Student: The target is a helicase associated domain-containing protein from Ohtaekwangia sp., possibly just one domain of it. The binder is a nanobody, numbered sequentially along its chain.

Target sequence: QLLTKIGLNLSFSFQNVWTEKFQELVTFKKKFGHLQIPTTTTEYRPLHTWAKHQREAYHAGSISKDRYDLLDGIGFNWNPPTGRRKLKK

Starting binder sequence: EVQLVESGGGVVQPGGSLRLSCVASRIIVSLVMMAWYRQTPGNQRDWLATILVNGDEVYADSVKGRFTVSRDNAKNTVYLQMNSLRPEDTALYYCRDNNNGYWGQGTLVTVSS

Computed backbone of the complex, before any changes:
């Protein structure tokens, strides 16, 4: 829509990327009973990357209180084990 | 301007039930994450429950099984059904638009014999 292209509706938070990913995380937790998102399946790789970005925002002090409260409230792990090898930068 | 108006608070005996309502204006409750919080004097606001855009519900452990969040999109209203109330549930209860950060002004629930 033309109004979306010029950004006029961005101050109205309808559905946004953060909300979509948070809903995916909640759905994952309901299905599997935990928040240990695998990297070995293509289906969950974007969610895993998103979760990593939330941790980066938390440690950088840039995560909003709202987003922190939602993630923390569902048991999100802010400090996963650090021994995992990165395969690509 | 955006307004979130809570109602339904009151005095209830332990074991009782209350249903809180949050009527929204200038936002659409089905397009944002709507949440309930509560606050006791001298403490931070505690998150209780959230209803997601897709209708999924998430709850804090302290209220799971006793509280239910729901919404009526035609009335632009979010509800918190509170059952098996305890004295420690006494608090000022707030509804919140968690996407945009708007708060209601709160409704007081007192659980007392």
């Amino acid at each position: 829509q033309l109004l979306t292209k010029i950004g006029l509706n961005l101050s109205f938070s309808f559905q946004n990327v953060w909300t979509e990913k948070f809903q995916e995380l909640v759905t994952f937790k309901k299905k599997f009973g935990h928040l240990q998102i695998p990297t070995t399946t293509t289906e969950y790789r974007p969610l895993h990357t998103w979760a990593k970005h939330q941790r980066e925002a938390y440690h950088a002090g840039s995560i909003s209180k709202d987003r922190y409260d939602l993630l923390d409230g569902i048991g999100f792990n802010w400090n996963p084990p650090t021994g995992r090898r990165k395969l690509k930068k | 301007e955006v307004q979130l108006v809570e109602s339904g608070g009151g005095v209830v005996q332990p074991g009782g039930s209350l249903r809180l309502s949050c009527v929204a204006s200038r936002i659409i409750v089905s397009l944002v994450m709507m949440a309930w919080y509560r606050q006791t004097p001298g403490n931070q606001r505690d998150w209780l429950a959230t209803i997601l855009v897709n209708g999924d519900e998430v709850y804090a452990d302290s209220v799971k099984g006793r509280f239910t969040v729901s919404r009526d999109n035609a009335k632009n209203t979010v509800y918190l059904q509170m059952n098996s109330l305890r004295p420690e549930d006494t608090a000022l209860y707030y509804c919140r638009d968690n996407n945009n950060g708007y708060w209601g002004q709160g409704t007081l629930v007192t659980v007392s014999s």

Where is the site?

Tutor: Mainly on the target's helices, from Gln15 to Lys30 and from Lys65 to Ile74. Every structure and effect we discuss is computed, not measured. Each variant is compared with the parent sequence, the best design so far.

Student: Binder Arg96, in CDR3, forms a salt bridge with target Asp66. Would changing arginine 96 to proline improve our hit?

Tutor: Yes, a predicted improvement, and it becomes the parent sequence. Pro96 has no steady contact, but binder Val32 now meets target Phe14. Proline may stiffen the loop in a useful shape.

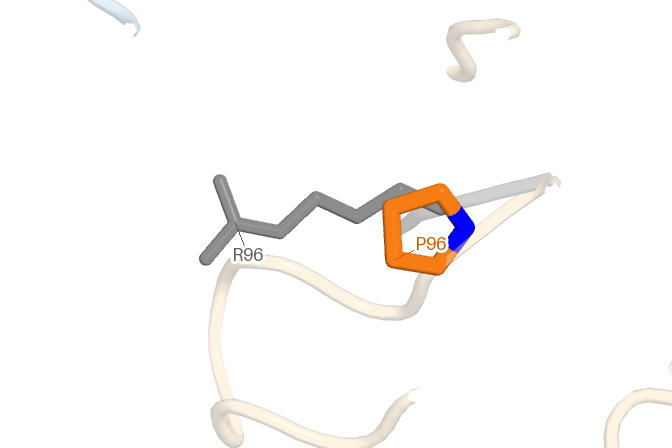
Arginine 96 to proline, with no target residue close enough to draw; throughout, old side chains are gray, new ones orange and target residues blue. The close-ups each come from a single predicted structure, whose polar contacts are dashed; a bond that most other predictions lack is treated as absent in the text.

Student: In CDR1, Arg26 grazes target Ser13. Does arginine 26 to tryptophan weaken or strengthen the association?

Tutor: It weakens it in the prediction. Trp26 finds no lasting contact, so its large ring probably offers nothing at this polar edge.

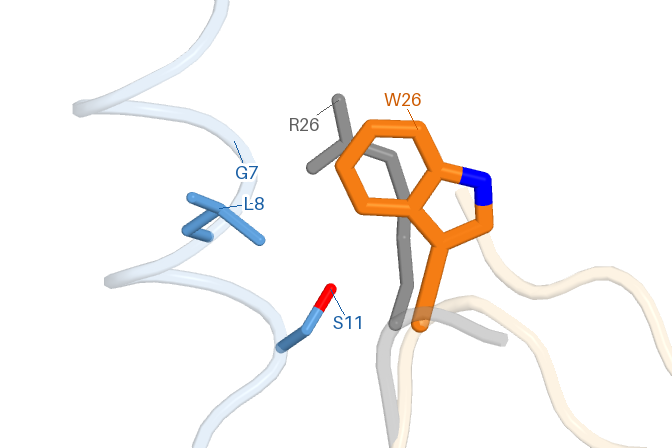
Arginine 26 to tryptophan, near target Gly7, Leu8 and Ser11.

Student: Leu52, in CDR2, rests on target Phe22, Gln23 and Val26. After leucine 52 to tyrosine, is binding more or less avid?

Tutor: Far less avid, by prediction, and no reliable pose emerges. The space against this helix may be too tight for a ring.

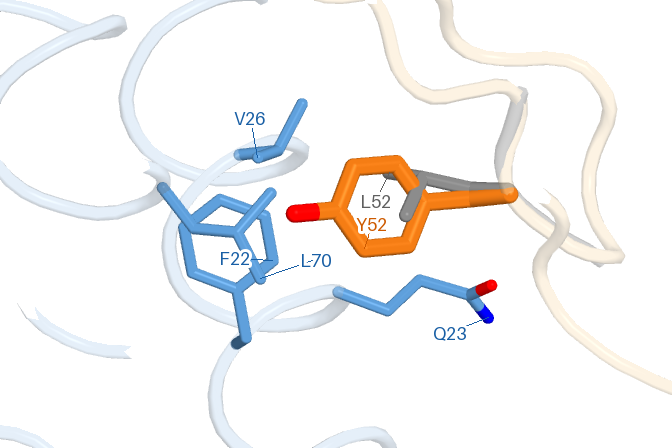
Leucine 52 to tyrosine, overlaid on the earlier pose with target Phe22, Gln23, Val26 and Leu70.

Student: Nearby, binder Asn54 lies against target Gln23 and makes a backbone hydrogen bond to it. Would asparagine 54 to aspartate help?

Tutor: No, a computed setback. Asp54 only brushes target Gln23 and Thr27, and the pose shifts. Aspartate's side chain cannot donate hydrogen bonds, and its charge may suit these neutral neighbours poorly.

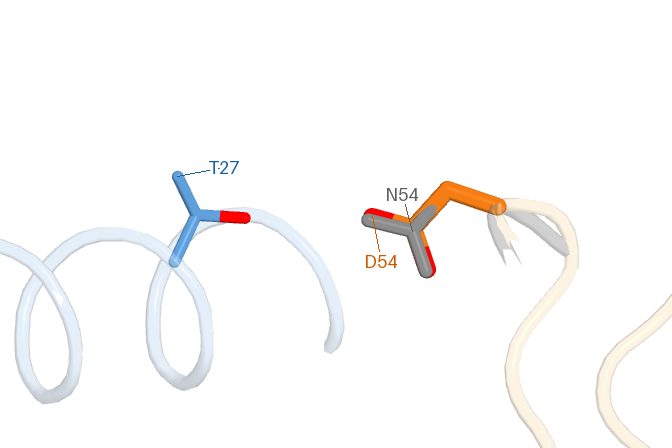
Asparagine 54 to aspartate, beside target Thr27.

Student: Binder Val32 touches target Ser13 and Phe14, while Val53 touches target Gln15 and hydrogen-bonds through backbone to Gln23. What do valine 32 to tyrosine and valine 53 to serine do to the association?

Tutor: They are expected to weaken it greatly, leaving no trustworthy pose. Crowding at 32 or lost packing at 53 could be responsible.

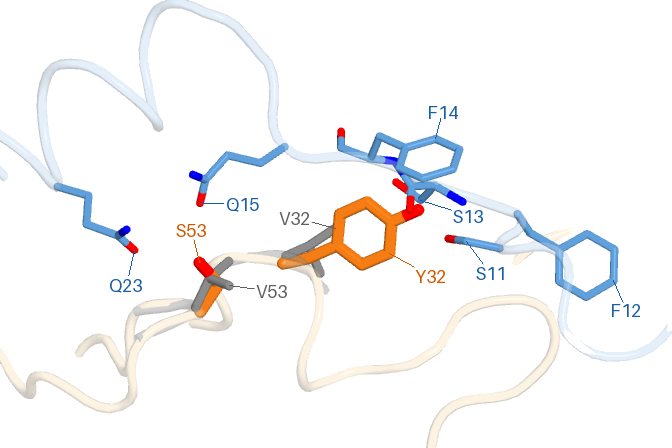
Valine 32 to tyrosine and valine 53 to serine, overlaid on the earlier pose with target Ser11 through Gln15 and Gln23.

Student: Ile27, in CDR1, leans on target Ser13. How avid is binding after isoleucine 27 to alanine?

Tutor: Less avid, the model suggests. Ala27 loses the contact and the pose moves, so the longer side chain may help seat the loop.

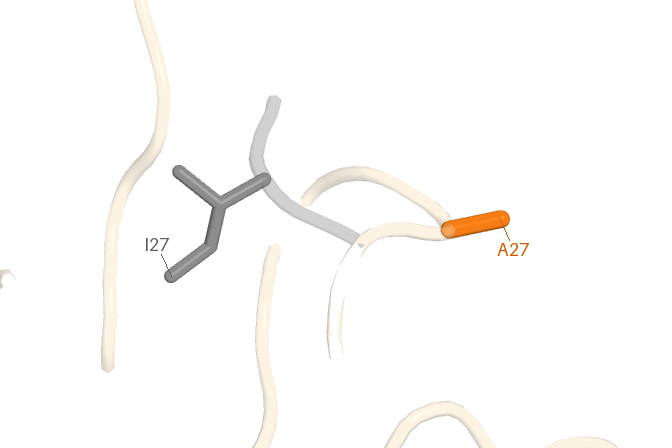
Isoleucine 27 to alanine, with no target residue close enough to draw.

Student: In CDR2, Asp56 packs against target Val26 and Lys30 and forms a salt bridge with that lysine. In CDR3, Asn98 grazes target Asp66. Would aspartate 56 to isoleucine plus asparagine 98 to phenylalanine improve our hit?

Tutor: Yes, a predicted gain, and both carry forward. Ile56 lies against target Lys30, while Phe98 spreads over target Trp18, Thr19, Asp66, Arg67 and Leu70. Burying nonpolar surface may outweigh the salt bridge, though neither substitution can claim the credit alone.

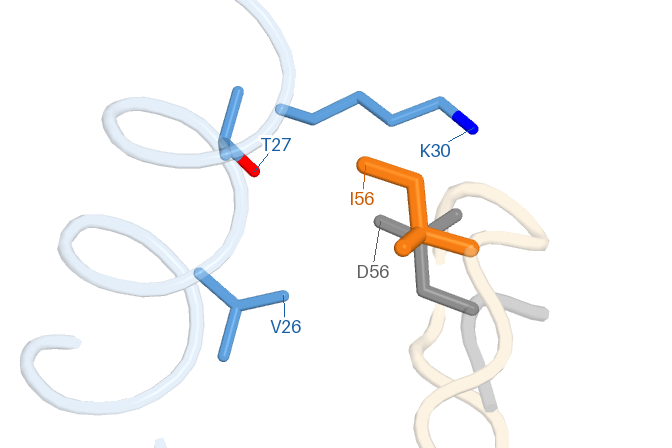
Aspartate 56 to isoleucine, beside target Val26, Thr27 and Lys30.

Student: Given that broad contact, does phenylalanine 98 to isoleucine weaken or strengthen the association?

Tutor: Neither, in the prediction, and the parent sequence stays. Ile98 only skims target Asp66 and Leu70, so the ring's many contacts apparently are not essential.

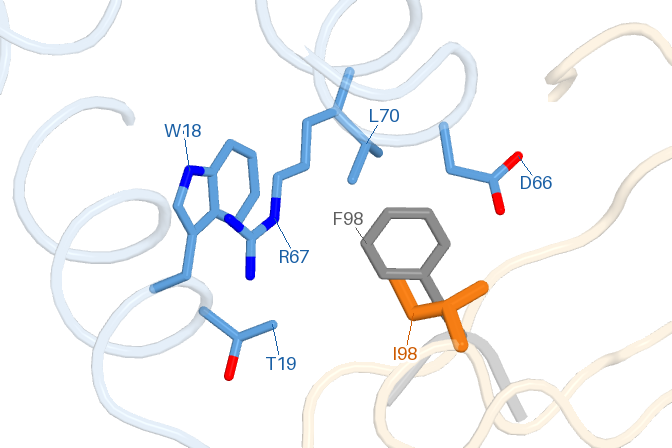
Phenylalanine 98 to isoleucine, with target Trp18, Thr19, Asp66, Arg67 and Leu70.

Student: Next to Phe98, binder Asn99 hydrogen-bonds with target Asn16 and Thr19. Is binding more or less avid after phenylalanine 98 to histidine and asparagine 99 to tyrosine?

Tutor: Much less avid, as modelled, with no dependable pose. Histidine may be too polar for its patch, or tyrosine too large.

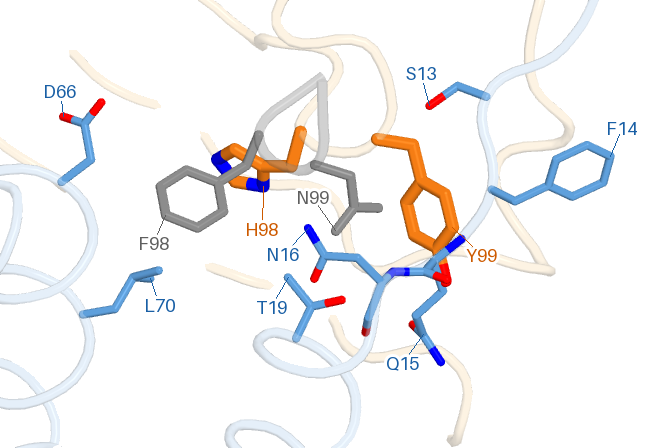
Phenylalanine 98 to histidine and asparagine 99 to tyrosine, overlaid on the earlier pose with target Ser13 through Asn16, Thr19, Asp66 and Leu70.

Student: Binder Leu31 brushes target Gln15, and Leu52 now sits on target Gln23 and Val26. Would leucine 31 to tyrosine with leucine 52 to phenylalanine be an advance?

Tutor: No, a large predicted setback. Tyr31 still only brushes Gln15. Phe52 reaches target Phe22, but binder Met33 loses both Phe22 and Gln23. That fits a ring at 52 crowding its neighbours, though Tyr31 may contribute.

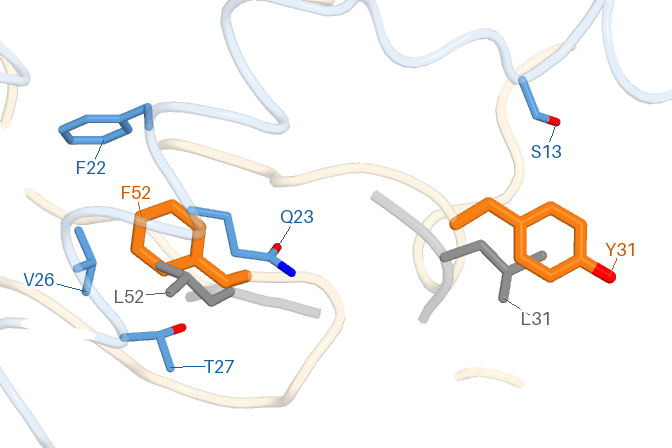
Leucine 31 to tyrosine and leucine 52 to phenylalanine, with target Ser13, Phe22, Gln23, Val26 and Thr27.

Student: Binder Arg26 now touches target Ser11 and shares a backbone hydrogen bond with Ser13, to which binder Asp97 also bonds. How do arginine 26 to lysine and aspartate 97 to lysine affect the association?

Tutor: The model has them weakening it. Neither lysine holds a contact, and the pose shifts, perhaps because the hold on target Ser13 is gone.

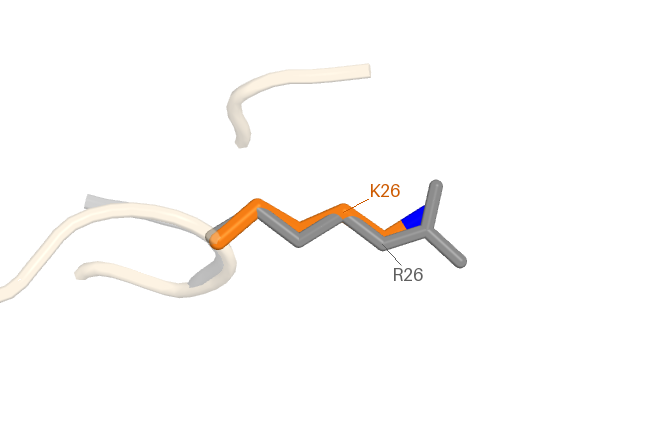
Arginine 26 to lysine, with no target residue close enough to draw.

Student: Binder Val32 lies on target Phe14 and Gln15, and Asn99 still bonds to Asn16 and Thr19. Is binding more or less avid with valine 32 to isoleucine and asparagine 99 to aspartate?

Tutor: Apparently neither; predicted binding is about level, so we keep the parent sequence. Ile32 loses its contacts, while the similarly shaped Asp99 keeps a hydrogen bond to target Thr19.

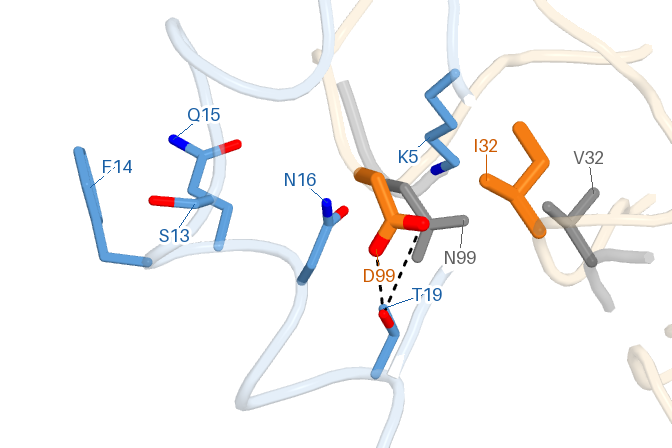
Valine 32 to isoleucine and asparagine 99 to aspartate, with target Lys5, Ser13 through Asn16 and Thr19.

Student: Val58, in CDR2, touches target Ile74. Would valine 58 to isoleucine improve our hit, paired with asparagine 99 to threonine at that same hydrogen-bonding spot?

Tutor: Yes, a computed improvement, giving a new parent sequence. Ile58 spans target Phe22 and Ile74, and Thr99 simply rests on Asn16. The pose shifts, and binder Phe98 gains a backbone hydrogen bond to target Gln15. Better hydrophobic filling is plausible, but the two effects cannot be separated.

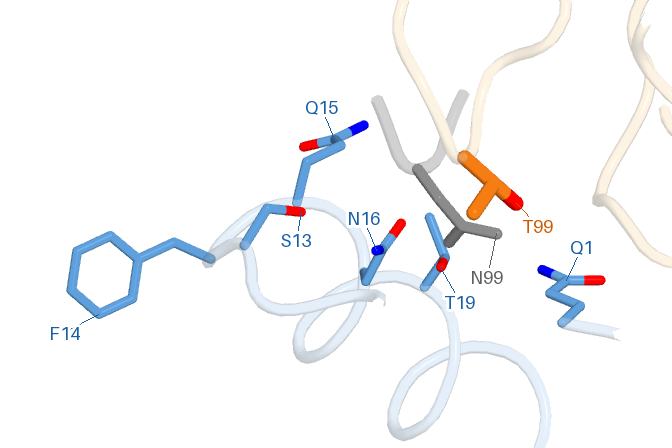
Asparagine 99 to threonine, with target Gln1, Ser13 through Asn16 and Thr19.

Student: Binder Val53 now packs on target Gln23 as well as making its backbone hydrogen bond. Does valine 53 to tyrosine weaken or strengthen the association?

Tutor: It weakens it sharply in the prediction. Tyr53 keeps both interactions, so the contacts do not explain the drop.

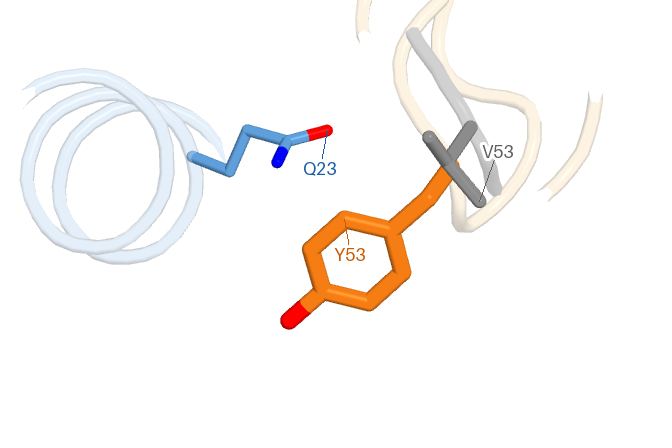
Valine 53 to tyrosine, beside target Gln23.

Student: Binder Tyr59 grazes target Gly73, and Thr99 rests on Asn16. How avid is binding after tyrosine 59 to valine and threonine 99 to aspartate?

Tutor: Less avid, the model indicates. Val59 makes no steady contact, Asp99 bonds to target Thr19, and the pose shifts, costing binder Phe98 its bond to Gln15. Aspartate was tolerated in an earlier pair, so it may not be the cause.

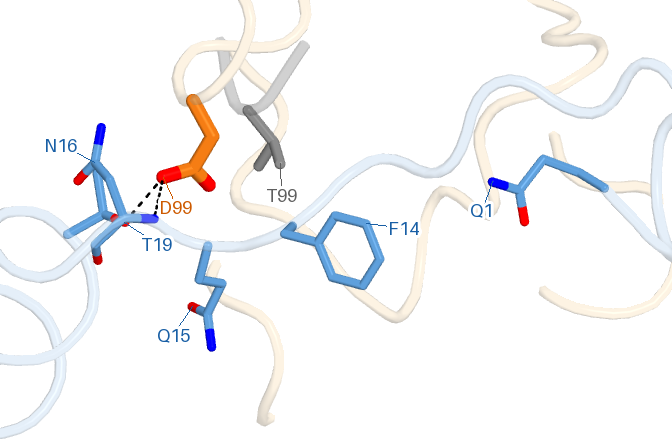
Threonine 99 to aspartate, with target Gln1, Phe14 through Asn16 and Thr19.

Student: Starting again from Val53 on target Gln23 and Thr99 on target Asn16, would valine 53 to isoleucine plus threonine 99 to valine help?

Tutor: No, a predicted step back. Ile53 keeps its contacts, Val99 moves to target Phe14, and Phe98 again loses its hydrogen bond. Threonine might help position CDR3, though extra bulk at 53 could also matter.

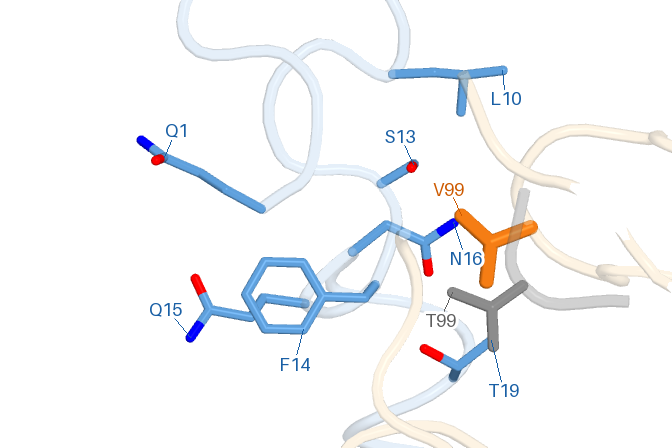
Threonine 99 to valine, with target Gln1, Leu10, Ser13 through Asn16 and Thr19.

Student: Leu31, in CDR1, now has no steady contact, and Thr50, in CDR2, skims target Leu70. What do leucine 31 to valine and threonine 50 to serine do to the association?

Tutor: They strengthen it, by prediction, and both are kept. Their own contacts are unchanged, but binder Met33 regains target Leu70. Smaller neighbours may let it settle, even though binder Asp46 comes close to the like charge of target Asp69.

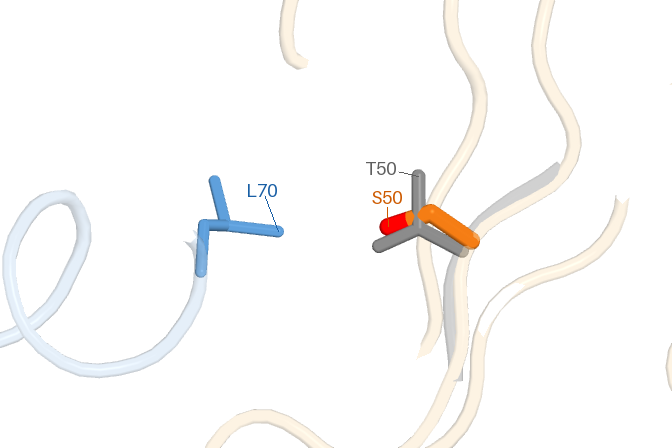
Threonine 50 to serine, beside target Leu70.

Student: Which design comes out best overall?

Tutor: That last variant, which is predicted to be far better than the start and has a confidently modelled interface. It carries Val31, Ser50, Ile56, Ile58, Pro96, Phe98 and Thr99.

Final binder sequence: EVQLVESGGGVVQPGGSLRLSCVASRIIVSVVMMAWYRQTPGNQRDWLASILVNGIEIYADSVKGRFTVSRDNAKNTVYLQMNSLRPEDTALYYCPDFTNGYWGQGTLVTVSS

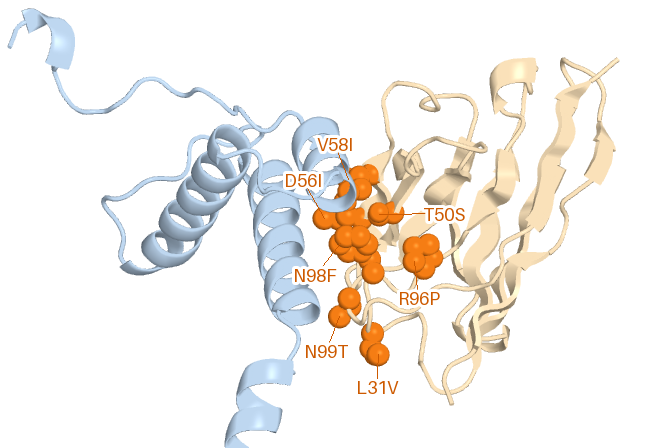
The final complex, with the target pale blue, the binder pale orange and side chains that differ from the start as orange spheres.

Student: So what does this target want from a binder?

Tutor: The predictions favor nonpolar side chains against its helices. Binder Met33, Leu52, Ile56 and Ile58 together cover target Phe22, Val26, Leu70 and Ile74. Position 98 sits by Trp18 and Leu70, where phenylalanine and isoleucine do about equally well.

Around that core, they favor valine at 53 by target Gln23, neutral asparagine at 54 by Thr27, threonine at 99 by Asn16, and proline at 96. The framework contributes too: binder Tyr37, Arg45 and Asp46 make polar contacts with target Lys65 and Asp66, and Trp47 covers Leu70, although none of these is varied.

The predictions argue against aromatic rings at 52 or 53, aspartate at 54, and trimming Ile27 to alanine. Tyrosine at 31, 32 or 99 is suspect, but appears only in pairs. Fit seems to matter more than bulk or salt bridges, since two of the improvements give up a salt bridge.